The target is a pyrimidine/purine nucleoside phosphorylase from Massilia. The site is a stretch of its beta strands and neighboring loops, where aromatic, polar and acidic residues lie close together. The binder is a helical minibinder of 74 residues.

Target sequence: MGNSQFDHVSVTKKANIYFDGKCISHNLVFPDQTRKTLGVIMPGTLTFGTDTPEVMEIVQGKCRARIGPDGEWKTYEGGQQFRVPGQSSFEIEVSEPVHYVCHFSNQ

Starting binder: RRILELLRLIVNDKDLSPHRALYLIFKLIREHPAELGMSKAEAREFGREIREAYQQSEEAAKRLVREFIAEREQ

The two are predicted to dock like this:
Amino acid sequence: MGNSQFDHVSVTKKANIYFDGKCISHNLVFPDQTRKTLGVIMPGTLTFGTDTPEVMEIVQGKCRARIGPDGEWKTYEGGQQFRVPGQSSFEIEVSEPVHYVCHFSNQ
Amino acid sequence: RRILELLRLIVNDKDLSPHRALYLIFKLIREHPAELGMSKAEAREFGREIREAYQQSEEAAKRLVREFIAEREQ
């Protein structure tokens, strides 16, 4: 939000590379052992499955996303976020490269 | 046996979108682990494996599910 960086985090050096390079992210571990991923999604349409509930925070870029195959598409830009239920899926259509943080929940 | 047949139908259905196929696969595994010969913990781990495979490609995920089905049909 008002802070453009994370401080005092551990970053796994090996990136996660998904969908032939269209999505790249790094795992972050915070001092309180909270885990997040910090990533970029290039233009295109991707489908992600979820295990635990997630919040997709859009730091920059432009996309639309829907939860489940029958969900309503909603548009998101930098500063916005959306929640995804656990053990579900979402589709994201990126028109301008998306920089994101994925927040995981134990709920 | 019925749930296994549903998985086979989903993974081989050429008319399902990738998103719908993935959604239905997760739903069956989450809701019917015992009928698939899995504990709840095993089902969650299998779902994690499918999700990871899918992030590489739709074909990788479907191959993983087909292998699972073949193992149960022996």

The binder's second helix lies against the target's G68 to D70 and Q87 to E91, while its third runs past T47 to D51 and reaches Y18 and F19. Nothing here has been tested at the bench: structures and binding effects alike come from computation. Each mutant is compared with the parent, the best design up to that point, and mutations always refer to the binder.

What does Y54N do on the third helix? The modelled interface improves greatly. The tyrosine rested against the target's F19 and T47, whereas asparagine hydrogen bonds to the backbone of T47. On the second helix, L22 now meets the target's S89, and F26 reaches Q87 and S88, so the shorter side chain may let the whole binder settle closer. This mutant becomes the parent.

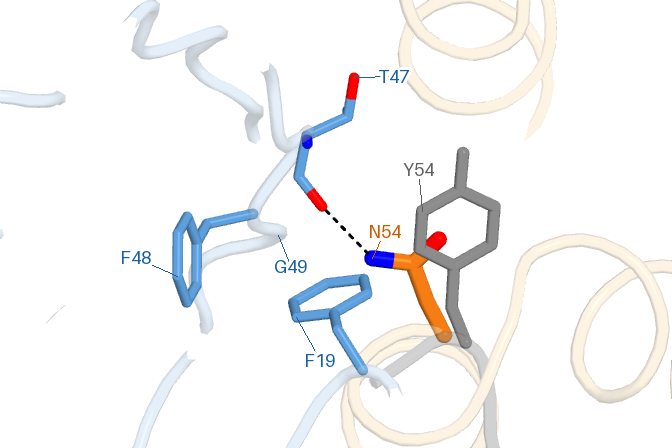
Y54N beside the target's F19, T47, F48 and G49, with the old side chain gray, the new one orange and target residues blue. Throughout, dashed lines are the polar contacts of just the one model drawn; the text goes by what most predictions agree on, which may be fewer bonds.

How does R44K+R51F fare? It is predicted to bind far more weakly, with no reliable placement on the target. In the parent, R44 forms a salt bridge with the target's D51, while R51 pairs with E54 and hydrogen bonds to the backbone of G49. Lysine keeps its charge, but phenylalanine can make neither of R51's polar interactions. That makes R51F the likelier cause, though the pair cannot prove it.

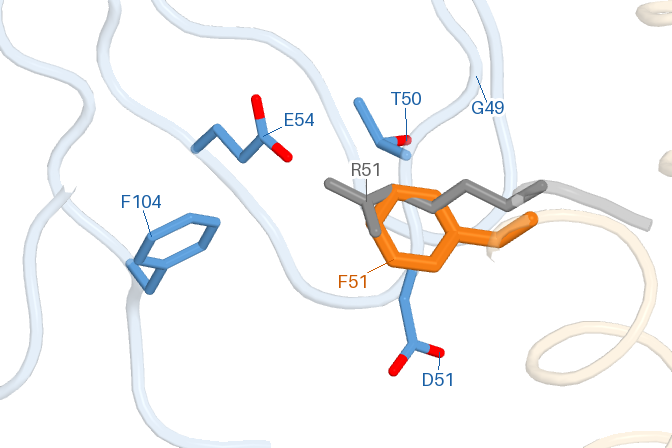
R51F with the target's G49, T50, D51, E54 and F104.

What about H19Y+Q55I, one mutation on each contacting helix? Computed binding drops sharply, and the binder's position becomes uncertain. The parent's H19 nestles among target residues including T47, P69 and F90, hydrogen bonding to G68, S89 and E91. Q55 lies against the target's Y18. Tyrosine may be too large for the first spot, and branched isoleucine may suit the second poorly, but the effects cannot be separated.

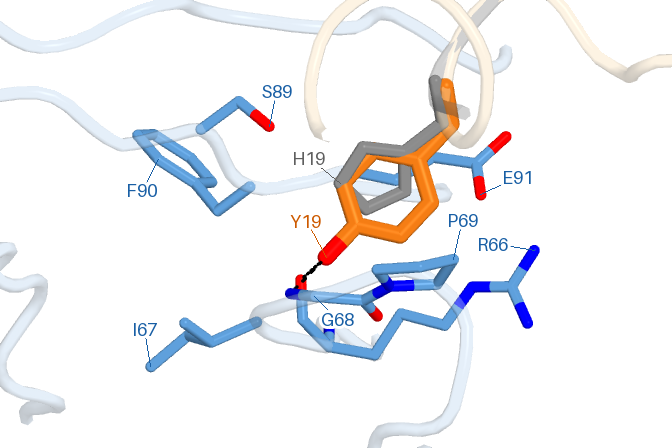
H19Y among the target's R66 to P69 and S89 to E91.

What happens with the neighboring mutations N54G+Q55K? The modelled interface deteriorates badly. Glycine loses the hydrogen bond to the target's T47 and only grazes F19, while K55 keeps glutamine's contacts. R51 gains polar interactions with the target's T50 and D51, but the contacts that L22 and F26 picked up with Y54N disappear. Glycine also tends to loosen a helix, although either mutation could contribute.

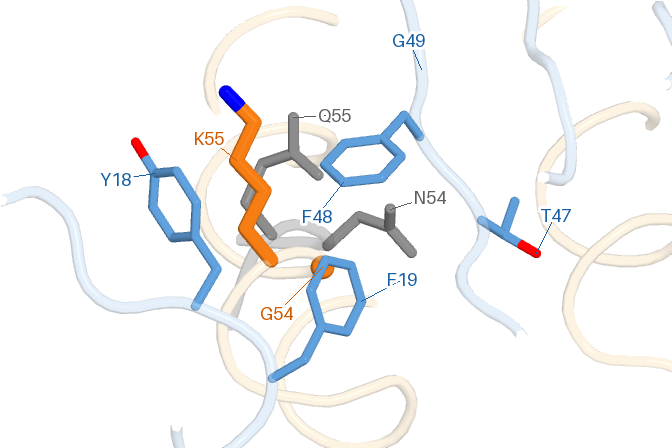
N54G+Q55K near the target's Y18, F19 and T47 to G49.

Does F26Y+Q56M make a difference? Computed binding is about the same, so the parent stays. Tyrosine, on the second helix, keeps phenylalanine's contacts with the target's G49 and S88 but loses Q87. Methionine, on the third, settles against the target's Y18, which glutamine only brushed. L22, Y23 and R51 each give up some contact, so gains and losses may cancel.

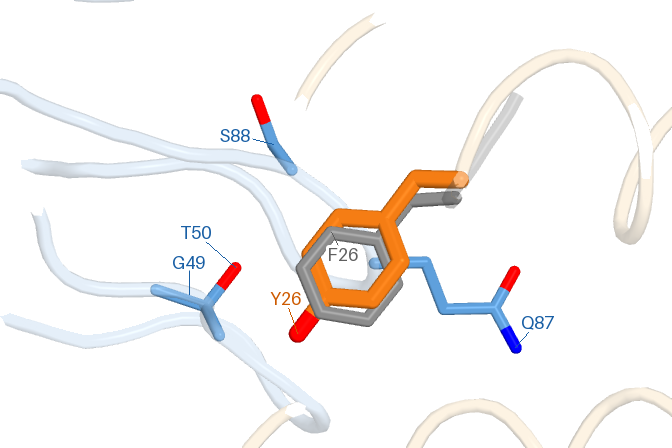
F26Y beside the target's G49, T50, Q87 and S88.

What comes of R44F? It is expected to reduce affinity substantially. Phenylalanine still leans on the target's Q87, as arginine did, but the salt bridge with D51 is gone. A greasy ring offers nothing to a carboxylate, which suggests that charge matters here more than bulk.

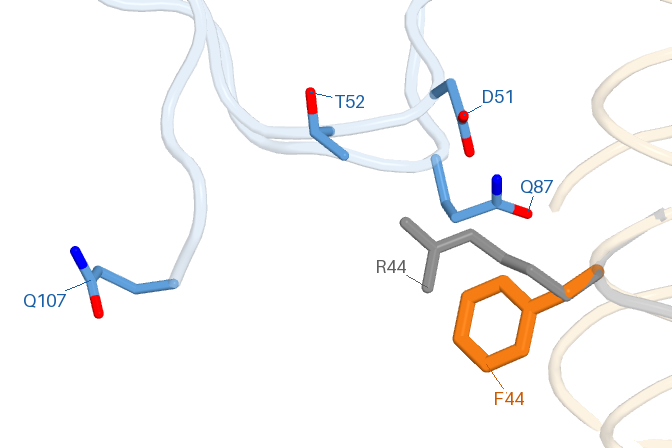
R44F with the target's D51, T52, Q87 and Q107.

And Q55K on its own? Computed binding goes down. Like glutamine, lysine touches the target's Y18 and keeps a backbone-to-backbone hydrogen bond with F19, so local contacts do not explain the result. The losses are on the second helix, where L22, Y23 and F26 let go of the target's S89, G68 and Q87, respectively. The drop is smaller than with N54G+Q55K, implying that glycine did harm of its own there.

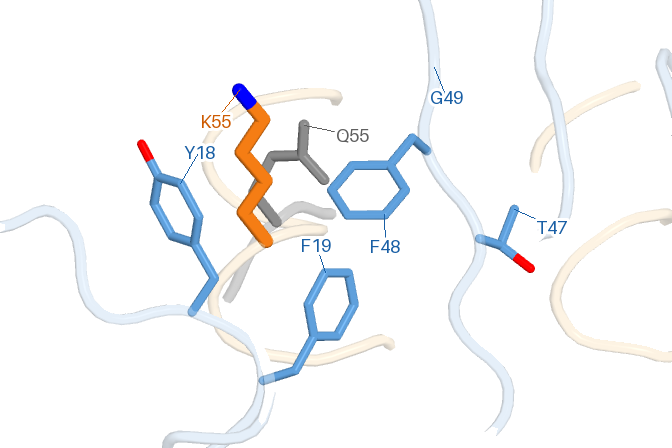
Q55K near the target's Y18, F19 and T47 to G49.

Where does Y23Q lead? The mutant is predicted to bind much more weakly, and no convincing complex emerges. In the parent, this second-helix tyrosine covers the target's G68 and P69. Aromatic rings sit well against proline and the exposed backbone of glycine, and a flexible, polar glutamine probably cannot supply that flat surface.

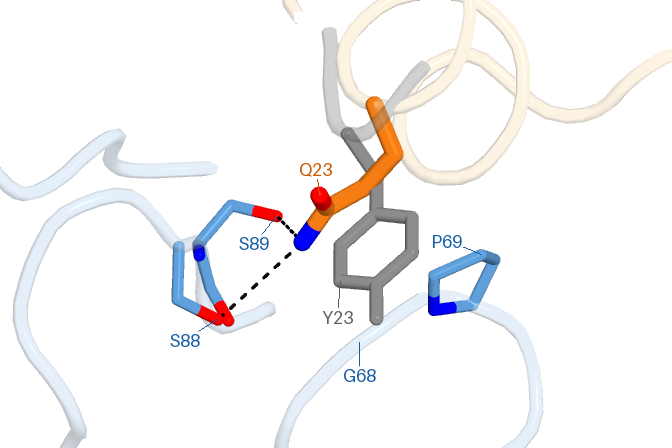
Y23Q with the target's G68, P69, S88 and S89.

What is the effect of R44A? The modelled interface deteriorates, though less than with R44F. Alanine loses arginine's salt bridge to the target's D51 and hardly reaches Q87. Both replacements point to the value of the charge pair, and a bulky ring beside the acid may carry an extra cost that alanine avoids.

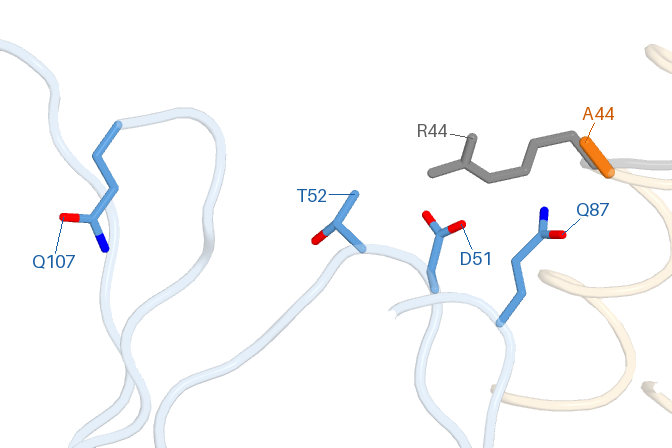
R44A with the target's D51, T52, Q87 and Q107.

How do H19K+R44V work out together? Computed binding falls steeply, leaving no dependable binding arrangement. Valine cannot form R44's salt bridge with the target's D51. Lysine replaces a compact, well-surrounded histidine with a long charged chain, close to the target's acidic E91 but also its basic R66. Other mutations at 44 are costly by themselves, so this says little about lysine at 19.

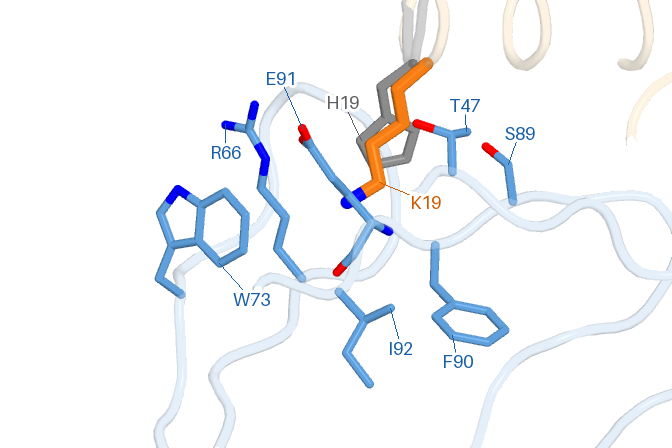
H19K laid onto the parent's pose, with the target's T47, R66, W73 and S89 to I92.

What does R20I bring to the second helix? It is expected to reduce affinity by a wide margin. Isoleucine preserves arginine's contact with the target's P69 but cannot pair with D70. The neighboring H19 also shifts, trading the target's P69 for I67. As at position 44, nonpolar contact appears to be a poor substitute for a salt bridge.

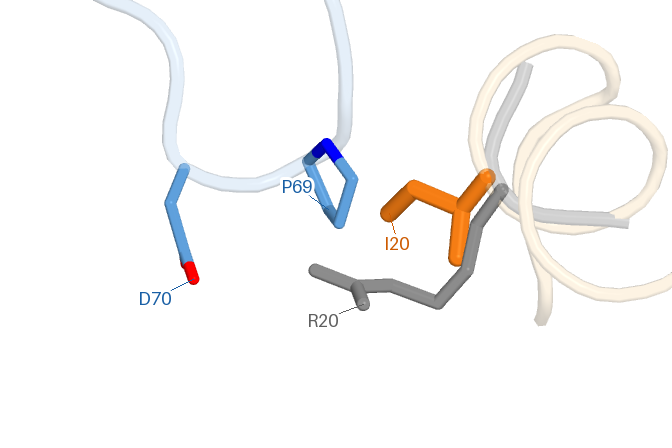
R20I beside the target's P69 and D70.

How does the binder respond to L22I+Q55T? The modelled interface deteriorates severely. Leucine rested on the target's S89, but isoleucine only skims S89 and T47. Threonine retains glutamine's contacts with Y18 and F19. Elsewhere, F26 leaves the target's Q87 and S88, and R51 loses its hydrogen bond to G49. Both new side chains branch next to the backbone, which helices tend to disfavor, but neither can be singled out.

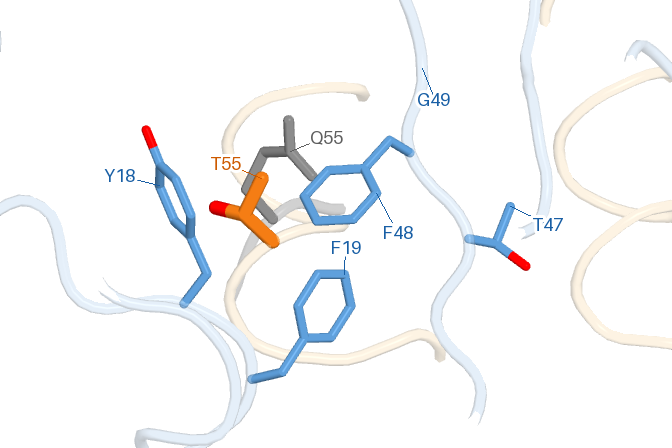
Q55T near the target's Y18, F19 and T47 to G49.

What follows from F26L? The mutant is predicted to bind more weakly. Phenylalanine spans the target's G49, Q87 and S88, while leucine only just reaches G49. L22, R44 and R48 lose some contact too. Since tyrosine was tolerated here alongside Q56M, the position seems to call for a broad ring, with hydrophobicity alone falling short.

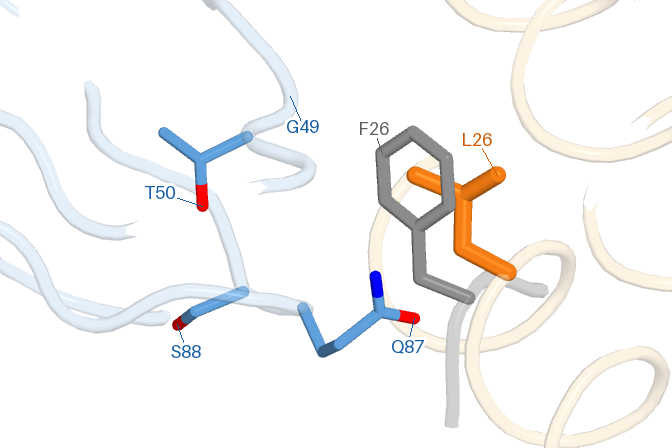
F26L beside the target's G49, T50, Q87 and S88.

What about H19V+R30K, both on the second helix? This pair is expected to enhance affinity, and it becomes the new parent. Valine gives up histidine's hydrogen bonds to the target's G68 and E91 and its contact with R66. It still fits against T47, G68, P69 and S89 to E91, and its backbone hydrogen bonds to S89. K30 stays on the target's Q87 without arginine's hydrogen bond. The binder's P18 gains contact with T47, while Y23 leaves G68. A compact nonpolar residue may fit position 19 more comfortably, but the credit belongs to the pair.

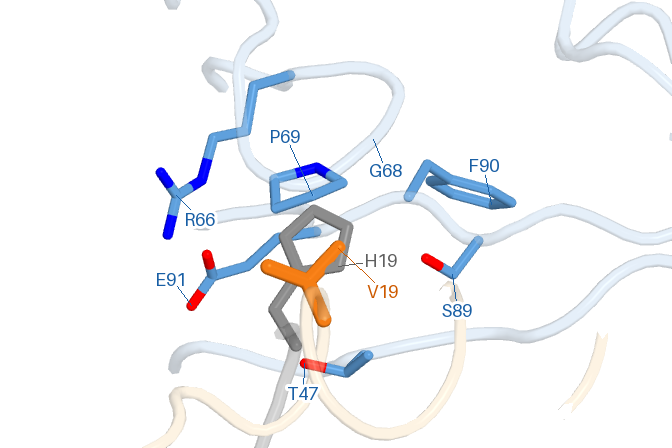
H19V among the target's T47, R66, G68, P69 and S89 to E91.

How does E31N+Q55K compare with this parent? Computed binding goes down a long way. Position 31, on the second helix, has no lasting target contact with either side chain, and K55 keeps glutamine's interactions. However, V19 loses touch with the target's T47, P69 and E91. New polar interactions, from R20 to P69 and from R51 to D51, apparently do not compensate.

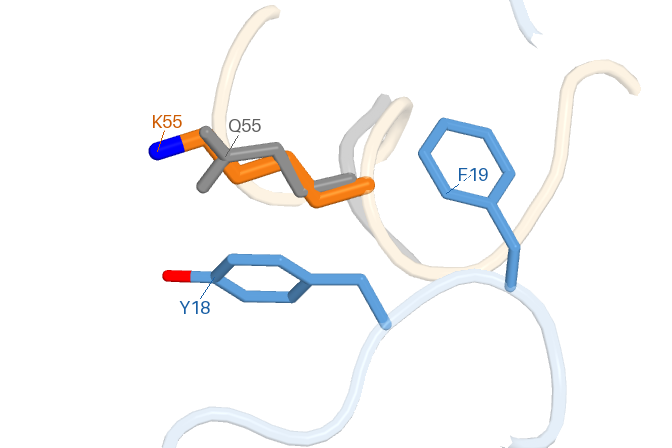
Q55K beside the target's Y18 and F19.

And E5R+Q55K? It is predicted to bind far more weakly. Position 5, on the first helix, makes no steady contact before or after, and K55 again holds on to the target's Y18 and F19. V19 slips from P69 and E91, and R44 loses a hydrogen bond to the backbone of D51. Every mutant carrying Q55K loses contacts on the second helix, hinting at a shift of the whole binder, though E5R may add to the cost.

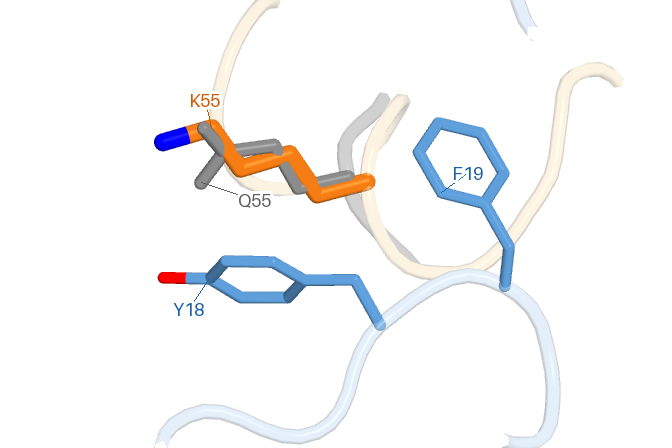
Q55K with the target's Y18 and F19.

Does I50V change anything? The modelled interface is essentially unchanged, and the parent is kept. Neither isoleucine nor valine at this third-helix position stays in contact with the target, so trimming a methyl group plausibly goes unnoticed.

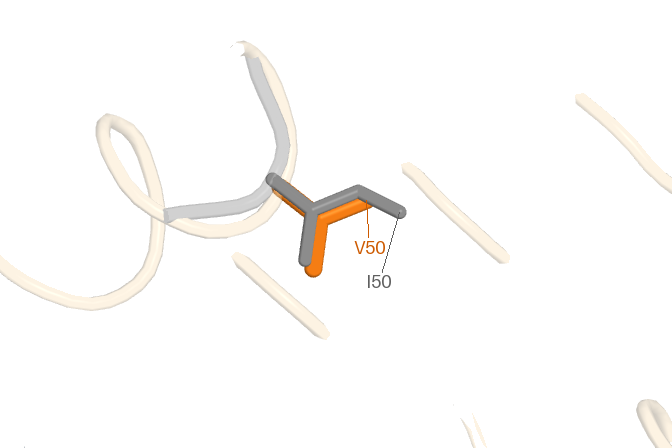
I50V, with no target residue near enough to be drawn.

The best design carries H19V+R30K+Y54N. It is predicted to bind much more tightly than the starting binder, with a confidently modelled interface.

Final binder: RRILELLRLIVNDKDLSPVRALYLIFKLIKEHPAELGMSKAEAREFGREIREANQQSEEAAKRLVREFIAEREQ

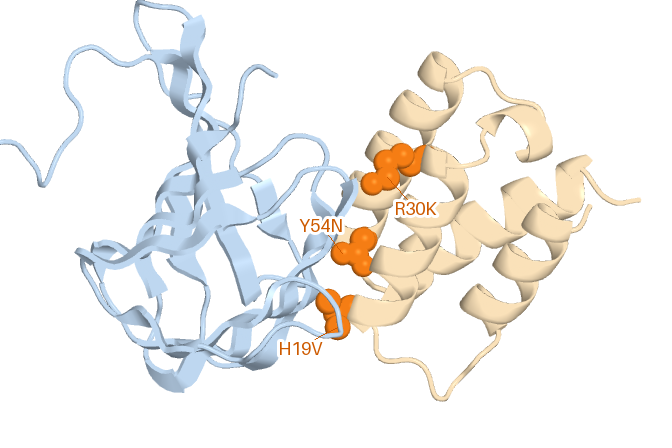
The final complex, with the target pale blue, the binder pale orange and side chains that differ from the start as orange spheres.

So what does this target want from a binder? The predictions favor positive charges facing its acids: R20 at D70, R44 at D51 and, on less direct evidence, R48 at D51 and R51 at E54. They favor aromatic rings at binder positions 23, over the target's P69, and 26, across G49, Q87 and S88. Position 54 does best with a small polar asparagine that hydrogen bonds to the backbone of T47. A compact valine at 19, tested only together with K30, suits the patch around the target's P69 and F90.

The predictions also favor keeping L22 and Q55, since every mutant that alters them does worse, even when the contacts at 55 look intact. The changes to avoid are replacing salt-bridging arginines with nonpolar residues, removing either aromatic ring, and putting lysine at 55.